# Shaping an antibody Fv against a colicin-like immunity protein

A protein surface that mixes acidic, basic and aromatic side chains poses an awkward problem: a binder must meet each charge locally, cover the nonpolar patches between them, and replace the hydrogen bonds that buried polar groups once made with water. The self-protective colicin-like immunity protein from Actinomycetes presented such a site, built mostly from strands and their neighboring loops.

Target sequence: MVLAEMLRPPLDEFLTGELDDSVCAQLLTAIEQLQTGRRYFTYNAFNVLLDAELDTATVEDEFDVDRQTTVALNEFRTLLRFLKGS

Starting Fv: VH: QVQLVESGGGVVRPGRSLRLSCAASGFTLSESATNWVRQAPGKGLEWVAYIRYDGSKKYYRDSVKGRFTISRDDSKNTLYLQMNSLRTEDTAVYYCARDDEKPGGYSPLNYGMGVWGLGTTVTVSS VL: DIVMTQSPLSLSVTPGEPASISCRSSQSPPNENDKSVPDWYLQKPGHSPQLLIYLARRRASGVPDRFSGSGSGTEYTLKISRVEAEDVGVYYCMQWEENQYTFGQGTKLEIK

Computed backbone of the complex, before any changes:
Amino acid sequence: MVLAEMLRPPLDEFLTGELDDSVCAQLLTAIEQLQTGRRYFTYNAFNVLLDAELDTATVEDEFDVDRQTTVALNEFRTLLRFLKGS
Amino acid sequence: QVQLVESGGGVVRPGRSLRLSCAASGFTLSESATNWVRQAPGKGLEWVAYIRYDGSKKYYRDSVKGRFTISRDDSKNTLYLQMNSLRTEDTAVYYCARDDEKPGGYSPLNYGMGVWGLGTTVTVSS
Amino acid sequence: DIVMTQSPLSLSVTPGEPASISCRSSQSPPNENDKSVPDWYLQKPGHSPQLLIYLARRRASGVPDRFSGSGSGTEYTLKISRVEAEDVGVYYCMQWEENQYTFGQGTKLEIK
């Protein structure tokens, strides 16, 4: 996927506003452990749904759930790893 | 109009087999995950089986593992439940139900079983 | 194995009054951010189940805004702000865990 397509609201807002080392580690660990089903994480302004059945990650705005960005789960993992190493 | 129609229920003795069908119209089964859910007379809902949208994963409740098989024929847009070694506790109305979530990118999330059939009755008795 | 426990199992409500149904999961969440987010279903007498709420608090299409979901951890609540005659039926919570769906035992709602 082209990086510009991934870095759009609300995903880009989550990455710049709420993703710190602790949140990033939490999500990377969750992705590594996710074999079936889905896991739903709630943060301050955003939520993250990790879905092993669809192989997707979705970031949504807590206050407007129709504002959401869905990307492939493996690409979300790659993005988190990149940002962790920065 | 989106619709699911079950068939194939009936009265059988313990140890016998039945195959249930669920015909879908108004949508393509290979675009959604689908389930079988049953309800014994006077009892609550009980999930039975799940098949992933692409057919690559199938899950079953423990009490039916090894006896029931969920499958799909995409050319007929039909979901199946093969039920072998039937027991009296399998007596129920069997529903098929479609998960609302869809694979792919930028759609709003719609989760849960949003489309249900009317059910088909299976009675297992001596 | 996950057990979903609903409370109460039965309630009788005067039309226009609120109702509240709880659902408790036997599975503890791993941490504060990781939520078990149930769906809620209604089965009206003589009908198939219908989805009301998904991901704990999102209303399915066509569901009136008098229905709302809330909760966290292992306990979740469905609220009806003003019960109408058409709300009669059995309410179920349901959760996906690992590789299966698990329904609660149901809560029957009747009109006084």
């Amino acid at each position: 996927m082209v990086l510009a397509e991934m870095l759009r609201p609300p995903l880009d807002e989550f990455l710049t506003g709420e993703l710190d080392d602790s949140v990033c580690a939490q999500l990377l660990t969750a992705i590594e452990q996710l074999q079936t089903g889905r896991r739903y994480f709630t943060y301050n302004a955003f939520n993250v749904l990790l879905d092993a059945e669809l192989d997707t990650a979705t970031v949504e705005d807590e206050f407007d759930v129709d504002r959401q960005t869905t990307v492939a789960l493996n690409e979300f993992r790659t993005l988190l790893r990149f940002l962790k190493g920065s | 109009q989106v619709q699911l129609v079950e068939s194939g229920g009936g009265v059988v003795r313990p140890g016998r087999s039945l195959r249930l069908s669920c015909a879908a119209s108004g949508f393509t089964l290979s675009e959604s995950a689908t389930n079988w859910v049953r309800q014994a007379p006077g009892k609550g809902l009980e999930w039975v089986a799940y098949i992933r949208y692409d057919g690559s994963k199938k899950y079953y409740r423990d009490s039916v593992k090894g006896r029931f098989t969920i499958s799909r024929d995409d050319s007929k847009n039909t979901l199946y439940l093969q039920m072998n070694s039937l027991r009296t506790e399998d007596t129920a109305v069997y529903y098929c139900a479609r998960d609302d979530e869809k694979p792919g990118g930028y759609s709003p999330l719609n989760y849960g079983m949003g489309v249900w059939g009317l059910g088909t009755t299976v009675t297992v008795s001596s | 194995d996950i057990v979903m426990t609903q409370s109460p199992l039965s309630l009788s409500v005067t039309p226009g009054e609120p109702a509240s149904i709880s659902c408790r999961s036997s599975q503890s969440p791993p941490n504060e951010n990781d939520k078990s987010v149930p769906d809620w279903y209604l089965q009206k007498p003589g009908h198939s189940p219908q989805l009301l709420i998904y991901l704990a608090r999102r209303r399915a299409s066509g569901v009136p805004d008098r229905f709302s979901g809330s909760g966290s951890g292992t306990e979740y609540t469905l609220k009806i702000s003003r019960v109408e005659a058409e709300d009669v039926g059995v309410y179920y919570c349901m959760q996906w865990e690992e590789n299966q769906y698990t329904f609660g035992q149901g809560t029957k709602l009747e009109i006084k």

Every structure and outcome here was predicted computationally, and none was tested by experiment. Each design was compared with the reference, meaning the best design up to that point. HC and LC mark the binder's heavy and light chains, each numbered sequentially, and residues without a chain label belong to the target.

## HC Tyr50 to Leu

Changing HC Tyr50 to Leu in CDR-H2 brought a large predicted loss. The tyrosine had only grazed the target's Glu53, yet with leucine the complex could not be modelled reliably. So slight a contact did not explain the result, although the ring may have supported neighboring binder residues.

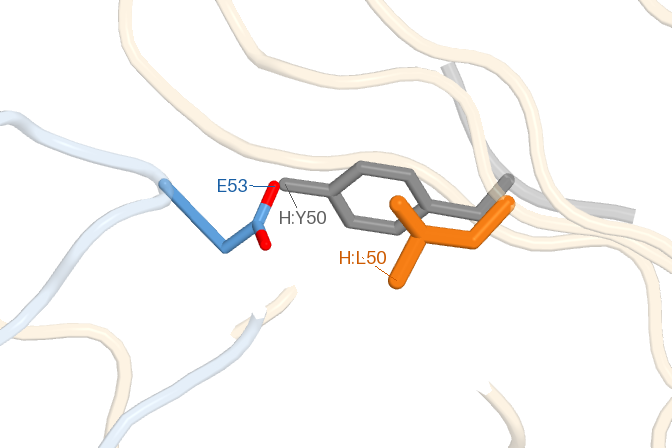
HC Tyr50 to Leu beside Glu53, with the old side chain in gray, the new one in orange and the target's residues in blue. Here and below, any dashes link polar atoms that lie close in one sampled model; the text follows the consensus of the predictions, so the two can differ.

## LC Arg57 to Ala

The design with LC Arg57 changed to Ala ranked lower. This CDR-L2 arginine had formed a salt bridge with Glu62, whereas alanine made no lasting contact. HC Tyr59 also lost its hydrogen bond to Glu53. New contacts with Glu53, Gln26 and Thr36 elsewhere apparently did not make up for the missing charge pair.

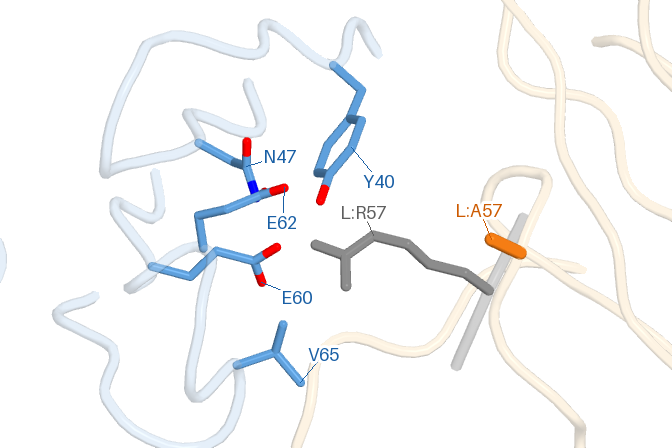
LC Arg57 to Ala, with the target's Tyr40, Asn47, Glu60, Glu62 and Val65.

## HC Tyr50 to Arg

When HC Tyr50 was changed to Arg, the modelled interface deteriorated. Arginine could in principle pair with Glu53, but it only brushed that residue, as tyrosine had. LC Asp39 gained a salt bridge with Arg38, while LC Trp96 lost its packing against Glu53 and the LC Glu98 backbone lost its hydrogen bond to Thr36.

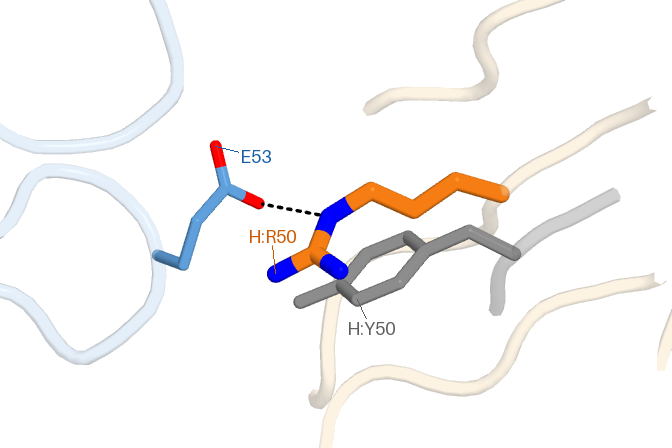
HC Tyr50 to Arg, next to the target's Glu53.

## LC Lys35 to Leu

LC Lys35 to Leu, in CDR-L1, was inferior by the score. Leucine preserved the backbone-to-backbone hydrogen bond with Tyr40 and the packing against Thr42, and it added packing against Tyr40. The contacts therefore did not account for the loss. Possibly a purely nonpolar side chain was ill suited to a place near the Thr42 hydroxyl.

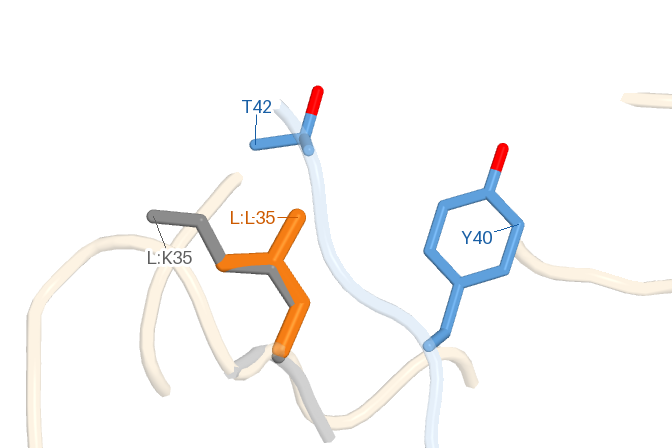
LC Lys35 to Leu, with the target's Tyr40 and Thr42.

## LC Asp39 to Asn

With LC Asp39 changed to Asn, the design ranked far lower. The aspartate, in CDR-L1, had no persistent target contact in the reference, but the variant could not be placed on the target with confidence. Asparagine is almost the same size, which pointed to the lost charge. That charge may have complemented Arg38, with which the aspartate had paired in the HC Arg50 design.

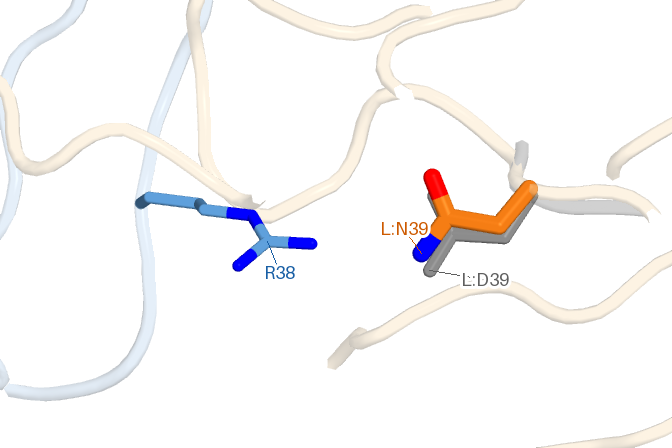
LC Asp39 to Asn near the target's Arg38, with the variant overlaid on the reference pose.

## HC Tyr59 to Ala

The modelled interaction got weaker when HC Tyr59 was changed to Ala. This CDR-H2 tyrosine had rested against Thr36 and Glu53 and hydrogen-bonded to the latter, and alanine did neither. HC Tyr50 now lay against Glu53, but LC Trp96 lost its own packing there.

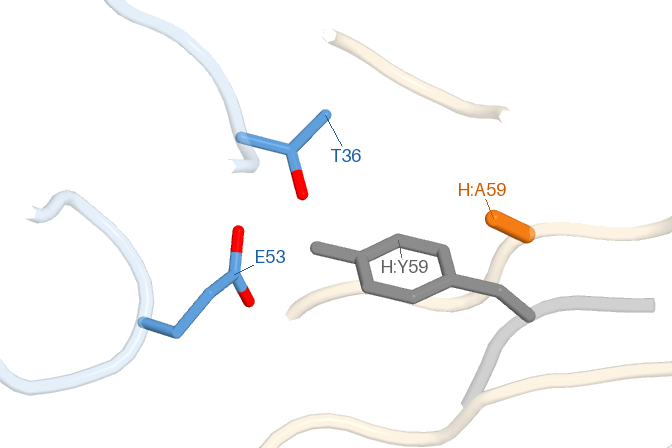
HC Tyr59 to Ala, with the target's Thr36 and Glu53.

## HC Tyr59 to Thr

Changing HC Tyr59 to Thr also gave a predicted loss. Threonine held no stable contact with the target. The packing of LC Trp96 against Glu53 and the backbone hydrogen bond from LC Glu98 to Thr36 disappeared, although HC Arg52 gained a hydrogen bond to the Ala52 backbone. A hydroxyl seemed insufficient without the reach and surface of the ring.

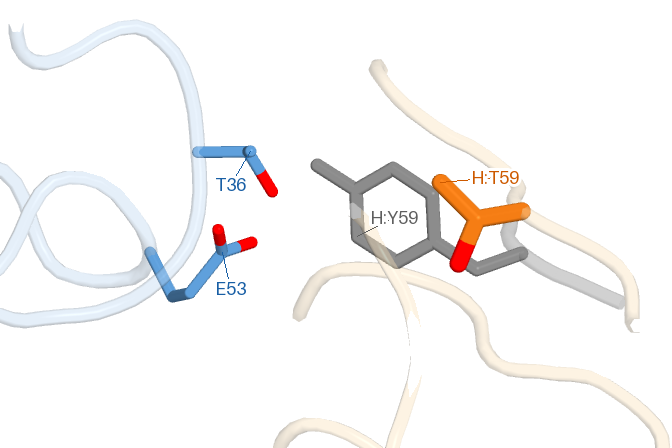
HC Tyr59 to Thr, beside the target's Thr36 and Glu53.

## LC Asn33 to Tyr

LC Asn33 to Tyr, in CDR-L1, ranked lower. Tyrosine retained the packing against Gln26 and Tyr43 and the main-chain pairing with Thr42. It gave up the asparagine's hydrogen bonds to Gln26 and to the Thr42 backbone, suggesting that a compact amide fitted these polar partners better than a bulky ring.

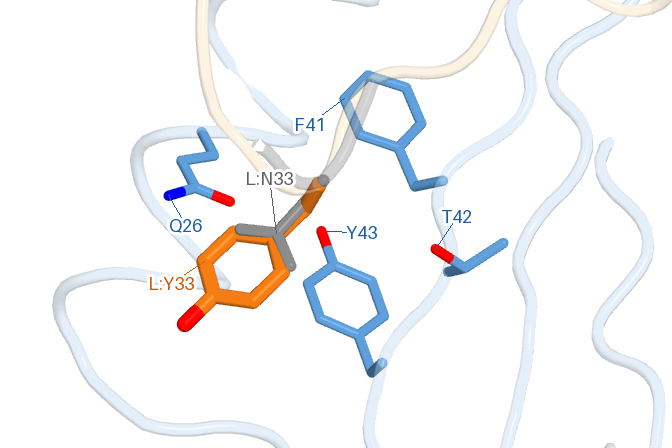
LC Asn33 to Tyr, among the target's Gln26, Phe41, Thr42 and Tyr43.

## LC Lys35 to Gln

When LC Lys35 was changed to Gln, the modelled interface improved, and this design became the reference. Glutamine kept the backbone bond to Tyr40 and the packing against Thr42, and added a hydrogen bond to Thr42. LC Asp39 also formed a salt bridge with Arg38. Leucine had removed the same positive charge and ranked lower, so the benefit probably came from the amide's hydrogen bonding more than from neutrality alone.

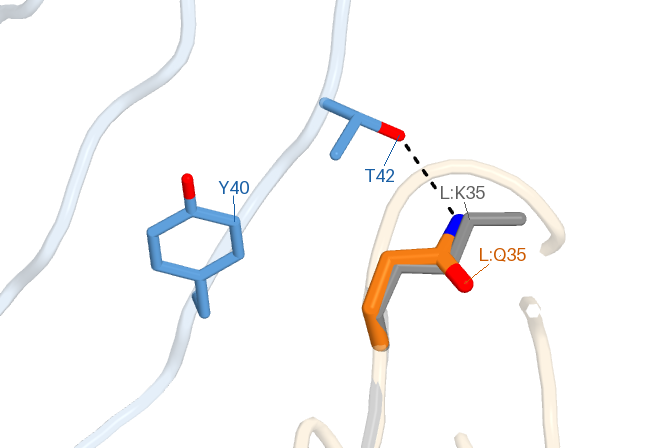
LC Lys35 to Gln, with the target's Tyr40 and Thr42.

## HC Tyr50 to Arg, revisited

HC Tyr50 to Arg, now alongside LC Gln35, was again inferior by the score. In this reference the tyrosine hydrogen-bonded to Glu53, which arginine hardly reached. HC Leu109 came away from Leu49 and Thr58, LC Glu98 lost its backbone bond to Thr36, and HC Glu101 sat close to the like-charged Asp51. New hydrogen bonds from LC Arg58 to Tyr40 and from LC Asn99 to Thr36 evidently did not compensate.

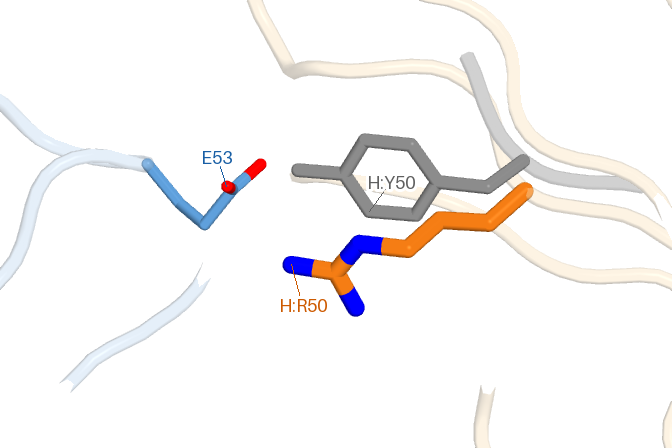
HC Tyr50 to Arg, shown with the target's Glu53.

## HC Ser107 to Asn

Changing HC Ser107 to Asn in CDR-H3 left the ranking about the same. Serine had only skimmed Gln68, and the longer asparagine settled against it. LC Arg58 gained a hydrogen bond to Tyr40, and LC Trp96 met Thr36. The added contacts brought no clear predicted benefit, and the change was not kept.

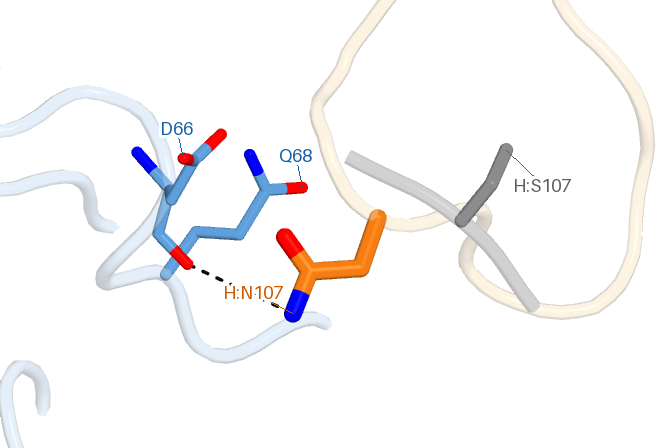
HC Ser107 to Asn, near the target's Asp66 and Gln68.

## LC Asn31 to Leu

LC Asn31 to Leu, in CDR-L1, was comparable by the score and was not carried forward. A hydrogen bond to Gln26 gave way to nonpolar contact with the same residue. LC Gln35 gained packing against Tyr40, while LC Asn33 stopped leaning on Gln26 and Tyr43, and the salt bridge from LC Asp39 to Arg38 vanished. These shifts may have roughly cancelled.

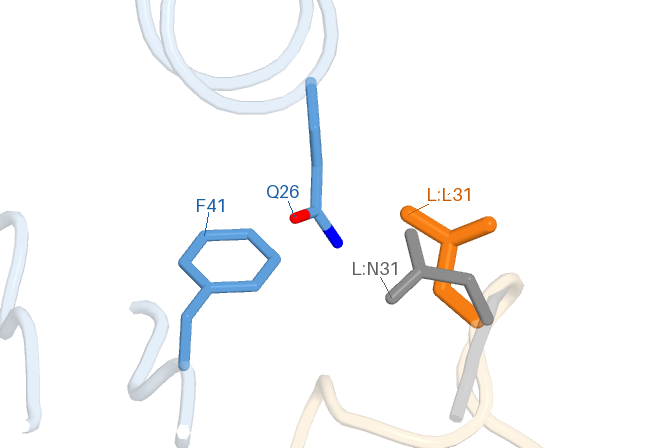
LC Asn31 to Leu, with the target's Gln26 and Phe41.

## HC Ser107 to Asp

With HC Ser107 changed to Asp, the modelled interaction was essentially unchanged, and the reference stood. Like serine, aspartate made only marginal contact with Gln68. The position appeared indifferent among the small polar residues tried.

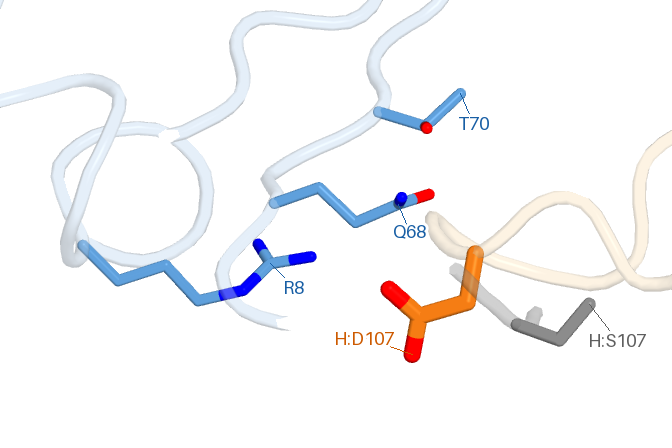
HC Ser107 to Asp with the target's Arg8, Gln68 and Thr70, the earlier binder overlaid on the new pose.

## HC Gly105 to Ala

HC Gly105 to Ala ranked about level with the reference, so glycine stayed. Its faint contact with Thr70 was lost, and alanine found no regular partner. This part of CDR-H3 seemed to tolerate a methyl group without profiting from it.

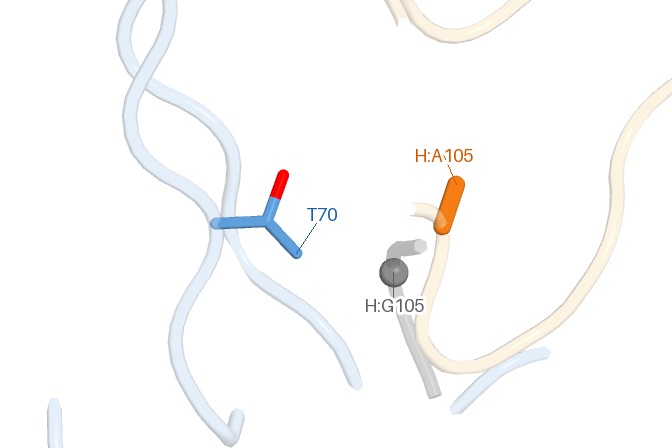
HC Gly105 to Ala, near the target's Thr70.

## LC Asp34 to Glu

Changing LC Asp34 to Glu in CDR-L1 produced a predicted gain, and it joined LC Gln35 in the new reference. Glutamate kept the salt bridge with Arg39 and the contact with Phe41, and also lay against Arg39. Nearby, LC Asn31 gained packing against Phe41, LC Gln35 did so against Tyr40, and the LC Asn33 backbone added a hydrogen bond to Thr42. Packing was lost between HC Leu109 and Leu49, and between LC Asn33 and both Gln26 and Tyr43. The extra methylene may have let the loop settle along the target's strand while preserving the charge pair.

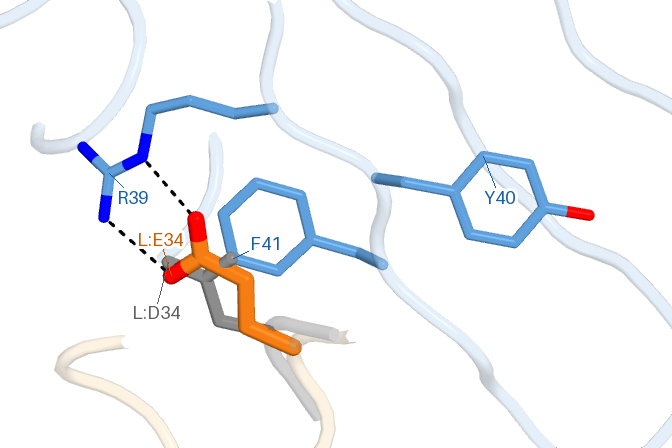
LC Asp34 to Glu, with the target's Arg39, Tyr40 and Phe41.

## HC Lys102 to Ser

HC Lys102 to Ser gave no clear predicted gain or loss and was not adopted. The CDR-H3 lysine had scarcely contacted Leu54, and serine did not engage the target, so neither length nor charge seemed important there.

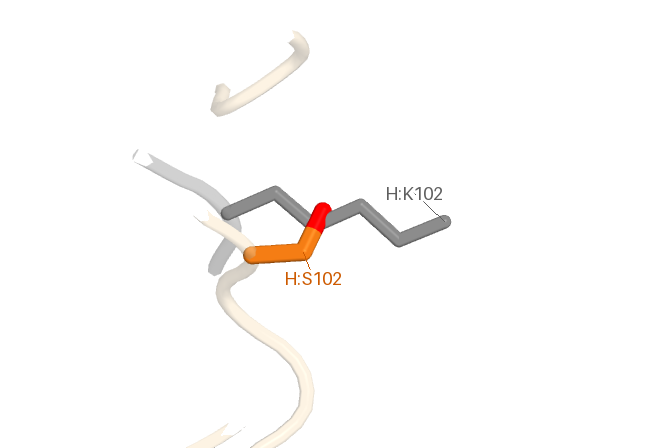
HC Lys102 to Ser, with no target residue near enough to be drawn.

## The resulting design

The best design carried LC Lys35 to Gln and LC Asp34 to Glu. It ranked far higher than the starting Fv, and its interface was predicted with confidence.

Final Fv: VH: QVQLVESGGGVVRPGRSLRLSCAASGFTLSESATNWVRQAPGKGLEWVAYIRYDGSKKYYRDSVKGRFTISRDDSKNTLYLQMNSLRTEDTAVYYCARDDEKPGGYSPLNYGMGVWGLGTTVTVSS VL: DIVMTQSPLSLSVTPGEPASISCRSSQSPPNENEQSVPDWYLQKPGHSPQLLIYLARRRASGVPDRFSGSGSGTEYTLKISRVEAEDVGVYYCMQWEENQYTFGQGTKLEIK

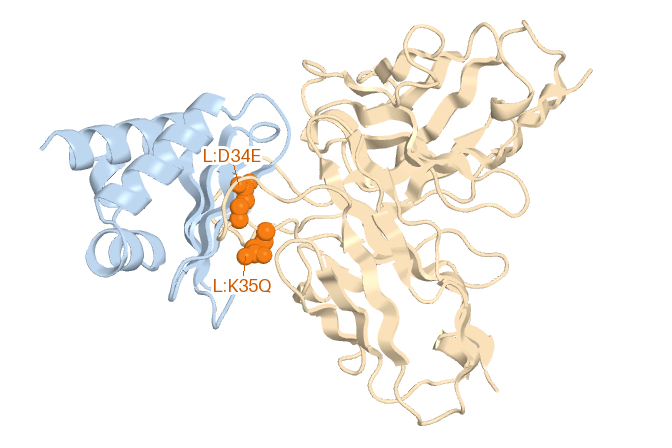
The whole final complex, with the target in pale blue, the binder in pale orange, and LC Glu34 and LC Gln35 as orange spheres.

## What this target wants from a binder

The predictions favored a CDR-L1 that paired its backbone with the target's strand at Tyr40 and Thr42 and added polar side chains of suitable length: a compact amide at LC 33, the longer acid at LC 34 for Arg39, and a neutral amide at LC 35 for Thr42. They also favored tyrosines at HC 50 and HC 59 near Glu53, arginine at LC 57 opposite Glu62, and an acid at LC 39 near Arg38.

HC Arg52 paired with Asp55, HC Glu101 with Arg38, HC Tyr111 with Asp51 and LC Arg58 with Glu60 in both the starting and final models, but these positions were never varied. HC 102, HC 105, HC 107 and LC 31 tolerated the changes tried without benefit.

The predictions argued against shrinking HC Tyr59 or LC Arg57, and against putting tyrosine at LC 33 or leucine at LC 35. Above all, they disfavored leucine at HC 50 and asparagine at LC 39, where sparse direct contact in the starting model had been a poor guide to how much a residue mattered.